Q: What is the target, and where does the binder sit on it?

A: It is a Tsi6 domain-containing protein from Rheinheimera, possibly just one domain of it. The binder, a nanobody, is modelled against a mostly helical surface with a few loop residues. Every structure and outcome here is computed, with effects judged by a prediction model's interface score and nothing measured in a lab.

Q: Here is the target sequence: MGTKRDMLDQQLLSAAFESINTHLKYEKGNLGLEIIRSQLQWLLDYARGNTLTGSKLKDIALGQLAMREVETLDMELAEKLYEIQSVVNEIK

And here is the starting nanobody: QVQLVESGGGLVQAGGSLRLSCAASGYTDSIIIIGWFRQAPGKEREGVAAMYTSDGLTLYADSVKGRFTISRDKGKNTVYLQMDSLKPEDTATYYCAAITTDPRGRNSFQWGQGTQVTVSS

Structure prediction before any mutation:
């Protein structure tokens, strides 16, 4: 019935991805934000069925990155990232 | 429990090069991302370079692209930051940092004690 991919909320992922891109316009070269964007892009591809495996789920560290890089900039985005990490922890 | 020990810092003239090393020990198989941060006096700590241990994908801050290279030896317990074409604005304390995951999927950040890099004009 539901697959691991189906547990990921694509609308939430897309909203987080758009928000991180907006922050990167003003925080160019911020490595923490770039890593978050990279992980969100991979998760979107995974949720949409565009990856062969879920092998990179174990590499997702959005919770720690949000705490260190995002909370002081945008608590709403940090909360989205925590929510996404919670689902990743369930399925990985 | 991962321990990170940096070395290789020092004083160098602008235009020069340094190579930093980060020796990792303990539960090093738990490391999923390892990299370098720096902090100059009066500034916030900023990321410099990072590497995913699973596939070796690297990411760099824009300010160091083309000048700094992160790499890993084949034993995979030592990560390097080759810093070329150094500028006075690269002066900072450089920290090795790692994101680890335990068998239950919990992440944590691990930091080294830092090594000083001073670039003189």
């Amino acid at each position: 019935m539901g697959t691991k991919r189906d547990m990921l909320d694509q609308q939430l992922l897309s909203a987080a991805f758009e928000s991180i891109n907006t922050h990167l316009k003003y925080e160019k070269g911020n490595l923490g934000l770039e890593i978050i964007r990279s992980q969100l892009q991979w998760l979107l591809d995974y949720a949409r069925g565009n990856t062969l495996t879920g092998s990179k789920l174990k590499d997702i560290a959005l919770g720690q990155l949000a705490m260190r890089e995002v909370e002081t900039l945008d608590m709403e985005l940090a909360e989205k990232l925590y929510e996404i990490q919670s689902v990743v922890n369930e399925i990985k | 429990q991962v321990q990170l020990v940096e070395s290789g810092g020092g004083l160098v003239q602008a235009g020069g090069s340094l190579r930093l090393s980060c020796a990792a020990s303990g539960y090093t198989d738990s490391i999923i991302i390892i990299g370098w941060f720096r902090q100059a006096p009066g500034k916030e700590r900023e990321g410099v370079a990072a590497m995913y241990t699973s596939d070796g994908l690297t990411l760099y801050a824009d300010s160091v692209k083309g000048r700094f290279t992160i790499s890993r030896d084949k034993g995979k317990n030592t990560v390097y930051l080759q810093m070329d074409s150094l500028k006075p604005e690269d002066t900072a304390t450089y920290y090795c940092a790692a994101i680890t995951t335990d068998p239950r999927g919990r992440n944590s950040f691990q930091w080294g004690q830092g090594t000083q890099v001073t670039v003189s004009s």

How do they meet?

A: Numbering runs sequentially along each chain, with no antibody scheme. The nanobody's CDR2 faces target I35, Q39, K56 and D59, and CDR1 also reaches D59. CDR3 lies along target A61, Q64, L65, R68 and K92. All mutations are in the nanobody, and each mutant is compared with the parent sequence, meaning the best design so far.

Q: What happens with Y52F, S54N, L59G and F109H together?

A: Predicted affinity is lower. In the parent, Y52 hydrogen-bonds to target Q39, S54 hydrogen-bonds to target D59, and L59 and F109 rest against target I35 and R68 respectively. The mutant cannot be placed reliably on the target, and no single mutation can be blamed.

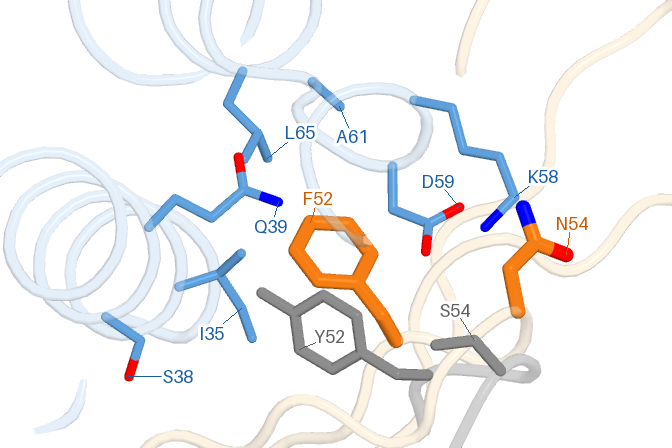
Y52F and S54N near target Q39 and D59, with old side chains gray, new ones orange and target residues blue. In every panel, a dashed line is a polar contact in that particular model; the discussion ignores those that don't recur across predictions.

Q: What about D55T alone?

A: It is expected to reduce affinity. D55 in CDR2 forms a salt bridge with target K56, which neutral threonine cannot replace. The mutant's position is uncertain, but the lost charge pairing is a likely cause.

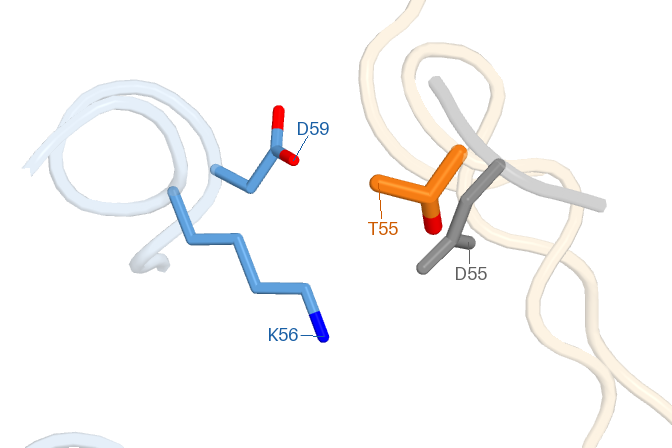
D55T beside target K56 and D59.

Q: And the combination of I32S, Y52G, S54N and F109L?

A: That mutant is inferior by the score, with no dependable binding pose. The parent's I32, Y52 and S54 all meet target D59, while F109 covers target R68. Stripping bulk from around D59 may hurt, though these effects cannot be separated.

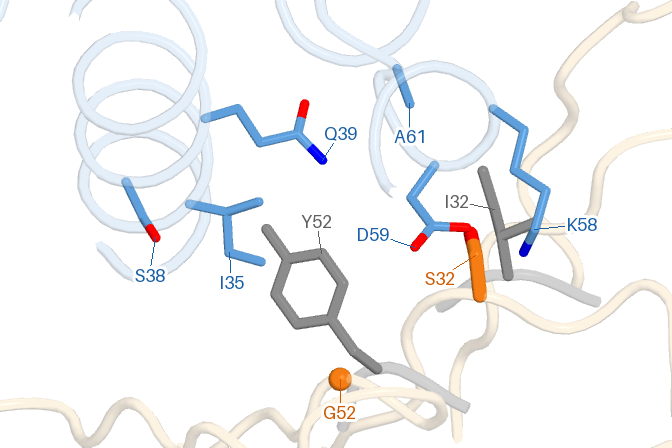
I32S and Y52G near target Q39 and D59.

Q: How does L59N fare?

A: It ranks lower. The nanobody's L59, in CDR2, lies against target I35, a pairing of hydrophobic side chains. No clear pose emerges with asparagine, whose polar amide is probably a poor partner for isoleucine.

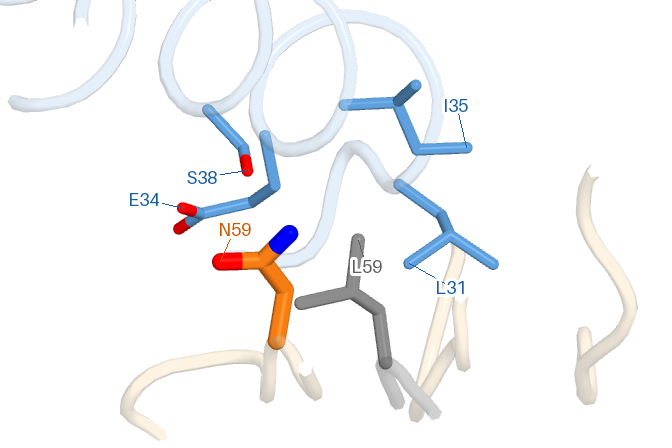
L59N with target L31, E34, I35 and S38.

Q: What does I32P do?

A: It lowers predicted affinity. I32 in CDR1 leans on target D59, and the mutant finds no settled placement. Proline could shorten that reach or distort the loop, since its ring constrains the backbone.

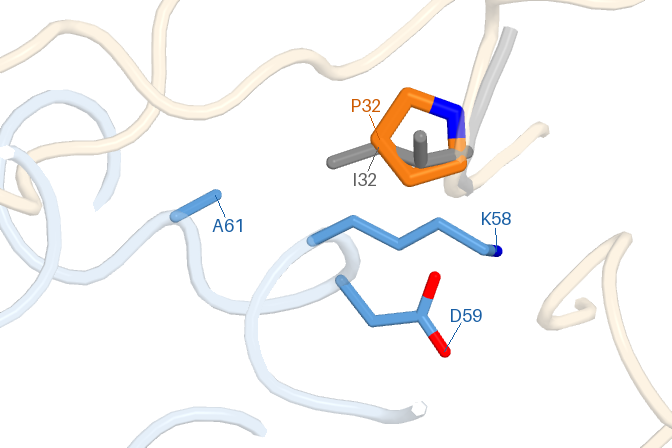
I32P overlaid on the parent pose, near target K58, D59 and A61.

Q: What is the effect of S54V?

A: The mutant is inferior by the score, and its pose is unresolved. Valine lacks the hydroxyl through which S54 can hydrogen-bond to target D59, and it would put a nonpolar branch beside a charged group.

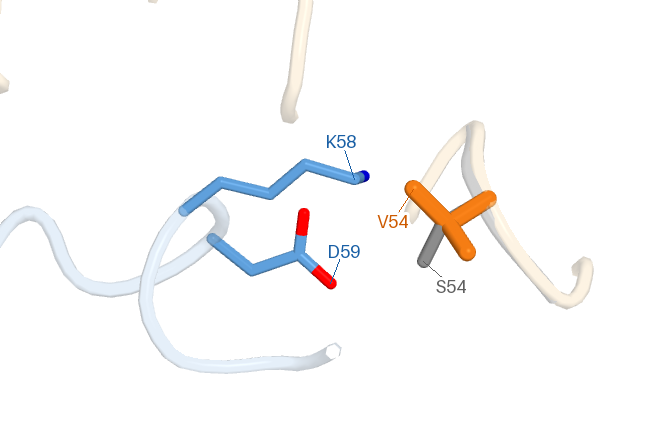
S54V overlaid on the parent pose, beside target K58 and D59.

Q: And S54T?

A: This too is expected to reduce affinity, again without a trustworthy pose. Threonine keeps a hydroxyl, so that group alone is evidently not enough. Both threonine and valine branch close to the backbone, suggesting that the spot beside target D59 needs serine's small size.

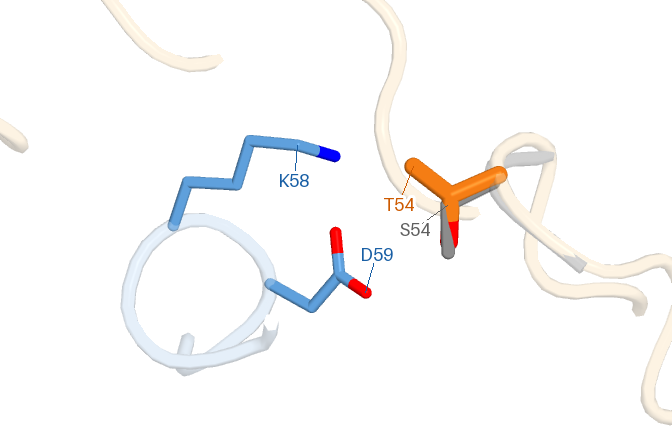
S54T overlaid on the parent pose, beside target K58 and D59.

Q: How about Y52F by itself?

A: Predicted affinity is higher, and this becomes the parent sequence. Tyrosine hydrogen-bonded to target Q39 and touched target D59, whereas phenylalanine simply rests against Q39. The hydrogen bond is apparently dispensable, and the ring may sit more comfortably without a hydroxyl to accommodate. The same mutation appeared in the first mutant, where its companions presumably masked it.

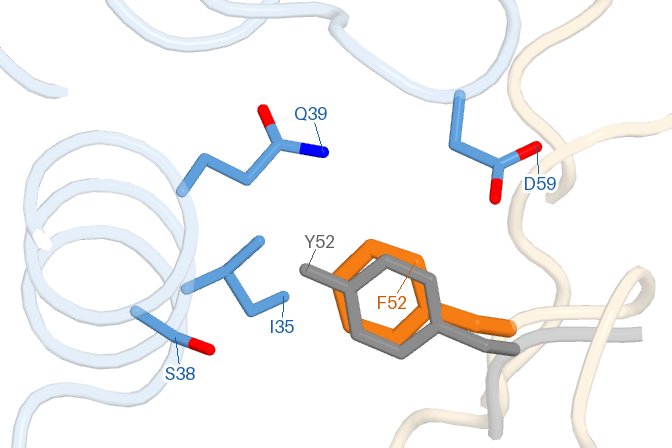
Y52F among target I35, S38, Q39 and D59.

Q: What comes of L59F?

A: It is expected to enhance affinity greatly, and it is carried forward. Leucine reached only target I35, but phenylalanine spreads across target E34, I35 and S38. The nanobody's F52 also gains contact with target D59. A broad hydrophobic ring seems to cover this helix face better than leucine, which fits the poorer result with small, polar asparagine.

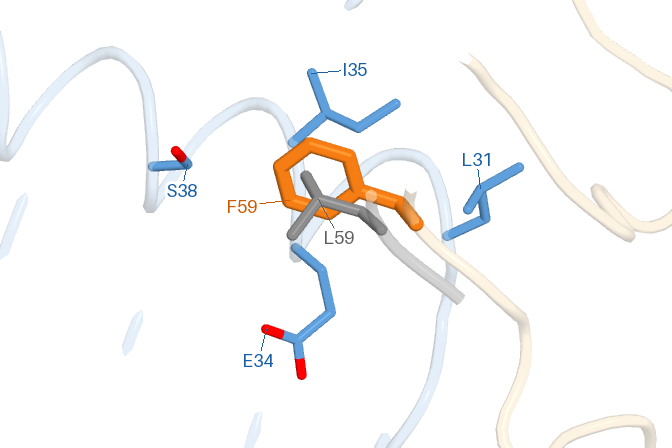
L59F with target L31, E34, I35 and S38.

Q: What about N107L, in CDR3?

A: It ranks far lower. Leucine keeps the backbone hydrogen bond that N107 makes to target Q64 and adds packing against target A61 and Q64. F109 also gains contact with Q64, while the nanobody's A50 loses touch with target L31. That may signal a shift in how the nanobody sits, but the contacts do not explain so large a drop.

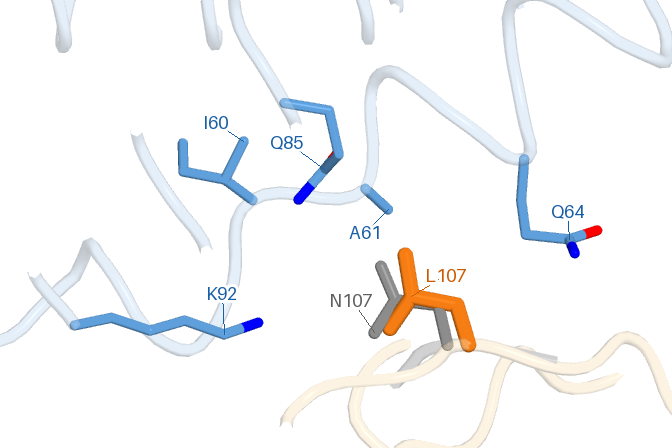
N107L near target A61, Q64 and K92.

Q: Does L57I change anything?

A: The score is essentially unchanged, so the parent sequence stays. L57 in CDR2 has no consistent contact with the target, and isoleucine only grazes target K56. Exchanging similar hydrophobic side chains here seems to offer little.

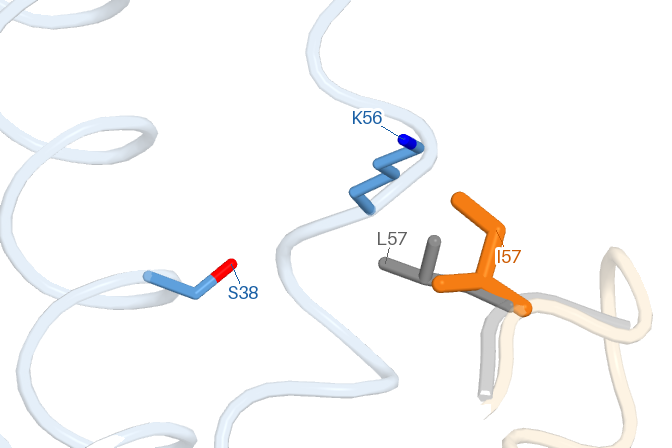
L57I near target S38 and K56.

Q: What happens with S54T, G105D, S108D and F109V?

A: Predicted affinity is much lower, and no reliable pose remains. In the parent, S54 bonds to target D59, the G105 backbone bonds to target K92, S108 brushes target Q64 and F109 covers target R68. S54T was unfavorable alone in the starting design, so it may contribute, but the CDR3 mutations cannot be judged individually.

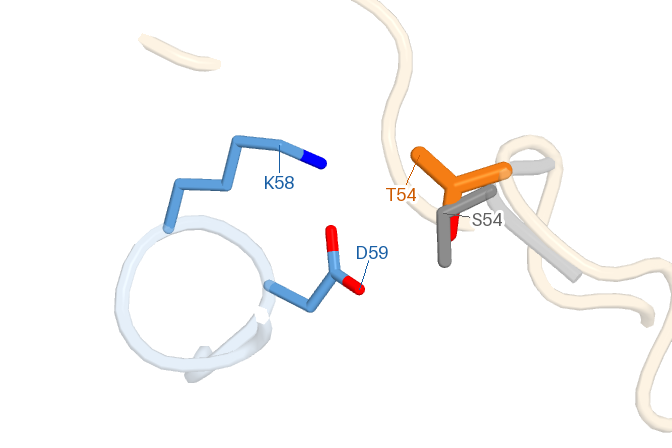
S54T overlaid on the parent pose, beside target K58 and D59.

Q: And S54R, I99T, G105S and S108N?

A: This set is far inferior by the score, with its placement left uncertain. I99 in CDR3 nestles against target A61, Q64 and L65, a largely nonpolar patch that threonine would probably fill less well. The set also replaces the serine bonded to target D59, the glycine at target K92 and the serine near Q64, so the cause is unclear.

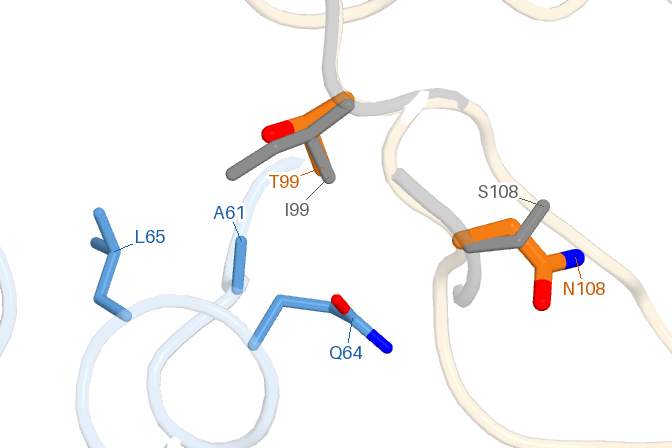
I99T and S108N overlaid on the parent pose, near target A61, Q64 and L65.

Q: How do F52Y, I99F, G105N and F109Q fare together?

A: They are expected to reduce affinity sharply, and the modelled pose is unreliable. F52, which in the parent contacts target I35, Q39 and D59, reverts to the less favored tyrosine. A ring at 99 might crowd target A61 and L65, asparagine might strain the backbone near target K92, and glutamine removes the ring over target R68. Any of these could contribute.

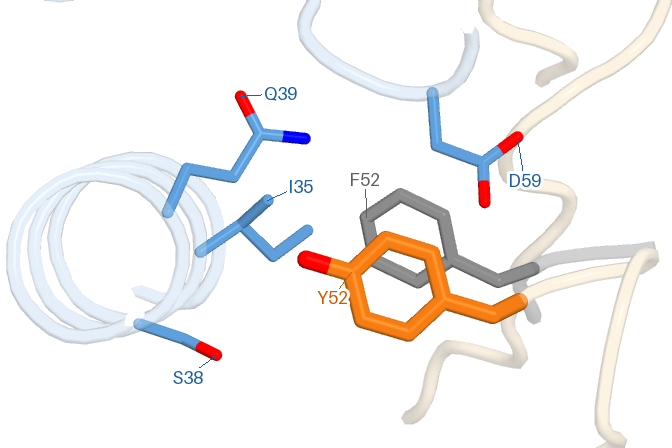
F52Y among target I35, S38, Q39 and D59.

Q: What about I32H, A50I, D55R and N107Y?

A: The mutant ranks much lower and cannot be docked with confidence. D55R turns the salt bridge with target K56 into a meeting of positive charges, a plausible liability. The others add bulk where I32 meets target D59, A50 meets target L31 and N107 meets target Q64, and their shares are unknown.

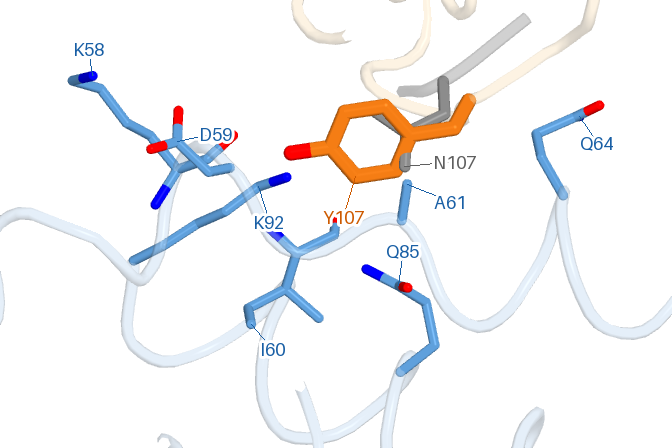
N107Y overlaid on the parent pose, near target A61, Q64 and K92.

Q: What do S30G, L57K, T101N and N107L do?

A: Together they are superior by the score, and all are carried into the parent sequence. K57 hydrogen-bonds to target S38, where leucine made no lasting contact. T101 only skimmed target K92, but N101 hydrogen-bonds to it and to the backbone of target K58. L107 keeps the backbone bond to target Q64 and lies against target A61 and Q64. Position 30 has no regular target contact either way.

The new polar links may account for the gain, though none is tested alone. N107L by itself was strongly unfavorable, so it either depends on its companions or is outweighed by them.

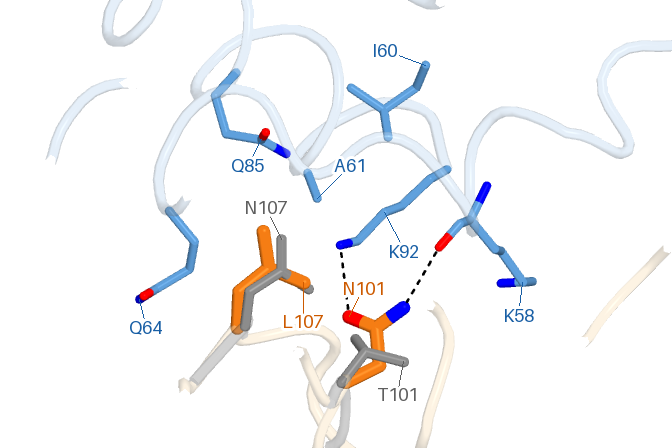
N107L and T101N near target K58, A61, Q64 and K92.

Q: What is the effect of R104G?

A: Predicted affinity holds about level, and the mutation is not kept. Neither arginine nor glycine at this CDR3 position stays in contact with the target, which probably explains why losing a long, charged side chain matters so little.

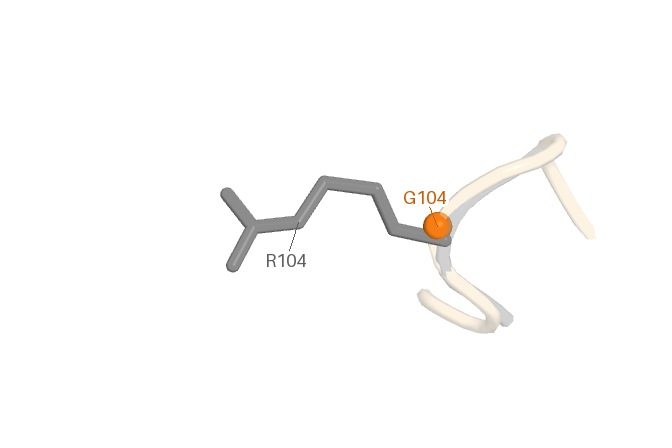
R104G, with no target residue close enough to draw.

Q: And F59K?

A: It ranks far lower. Phenylalanine covered target E34, I35 and S38, while lysine only grazes target L31 and forms no salt bridge with E34. F52 also loses target D59, and K57 loses its bond to S38. The ring therefore seems to help hold neighboring CDR2 residues against the target.

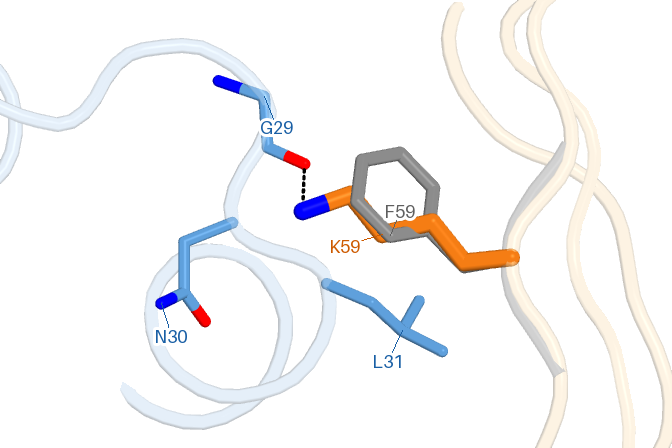
F59K with the parent overlaid on the mutant's pose, near target G29, N30 and L31.

Q: What happens with F52N, S54L, D55K and L107G?

A: Predicted affinity falls steeply, and no convincing pose is found. The set removes the ring against target I35, Q39 and D59, the hydroxyl bonded to D59, the charge paired with target K56, and the leucine against target A61 and Q64. The losses cannot be ranked against each other.

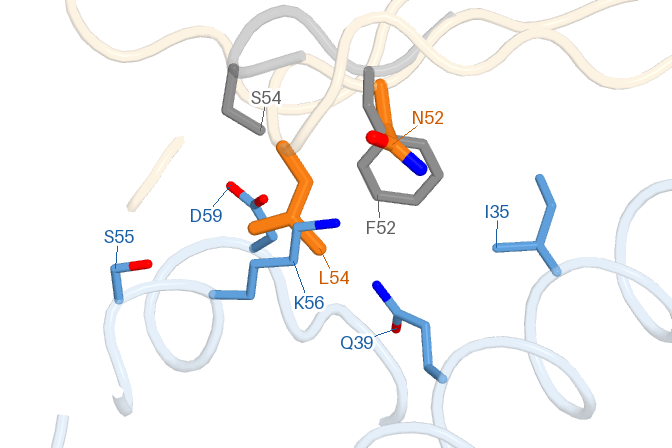
S54L and F52N overlaid on the parent pose, near target I35, Q39, K56 and D59.

Q: Which design is best overall?

A: The one carrying S30G, Y52F, L57K, L59F, T101N and N107L. Its predicted affinity is far higher than the starting nanobody's, and its interface is modelled with confidence.

Its sequence is: QVQLVESGGGLVQAGGSLRLSCAASGYTDGIIIIGWFRQAPGKEREGVAAMFTSDGKTFYADSVKGRFTISRDKGKNTVYLQMDSLKPEDTATYYCAAITNDPRGRLSFQWGQGTQVTVSS

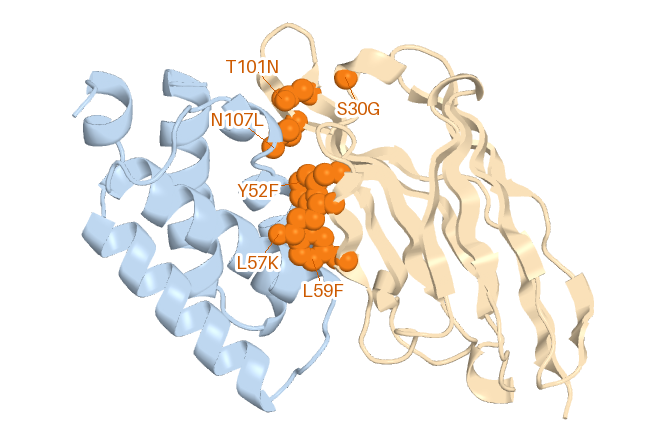
The final complex, with the target pale blue, the nanobody pale orange and side chains that differ from the start as orange spheres.

Q: So what does this target want from a binder?

A: The predictions favor phenylalanine at nanobody positions 59 and 52, covering the target helix from E34 to Q39, with 59 giving the largest gain. Around these rings they favor a small serine at 54 for target D59, a negative charge at 55 for target K56, and isoleucine over proline at 32.

The best design also has I99 against target A61, Q64 and L65, G105 at target K92 and F109 over target R68, though these positions are only varied in groups. K57, N101 and L107 are supported only as a set, along with G30.

The predictions argue against asparagine or lysine at 59, branching at 54, losing the charge at 55 and adding leucine at 107 on its own. Replacing several contacting residues at once also fares poorly.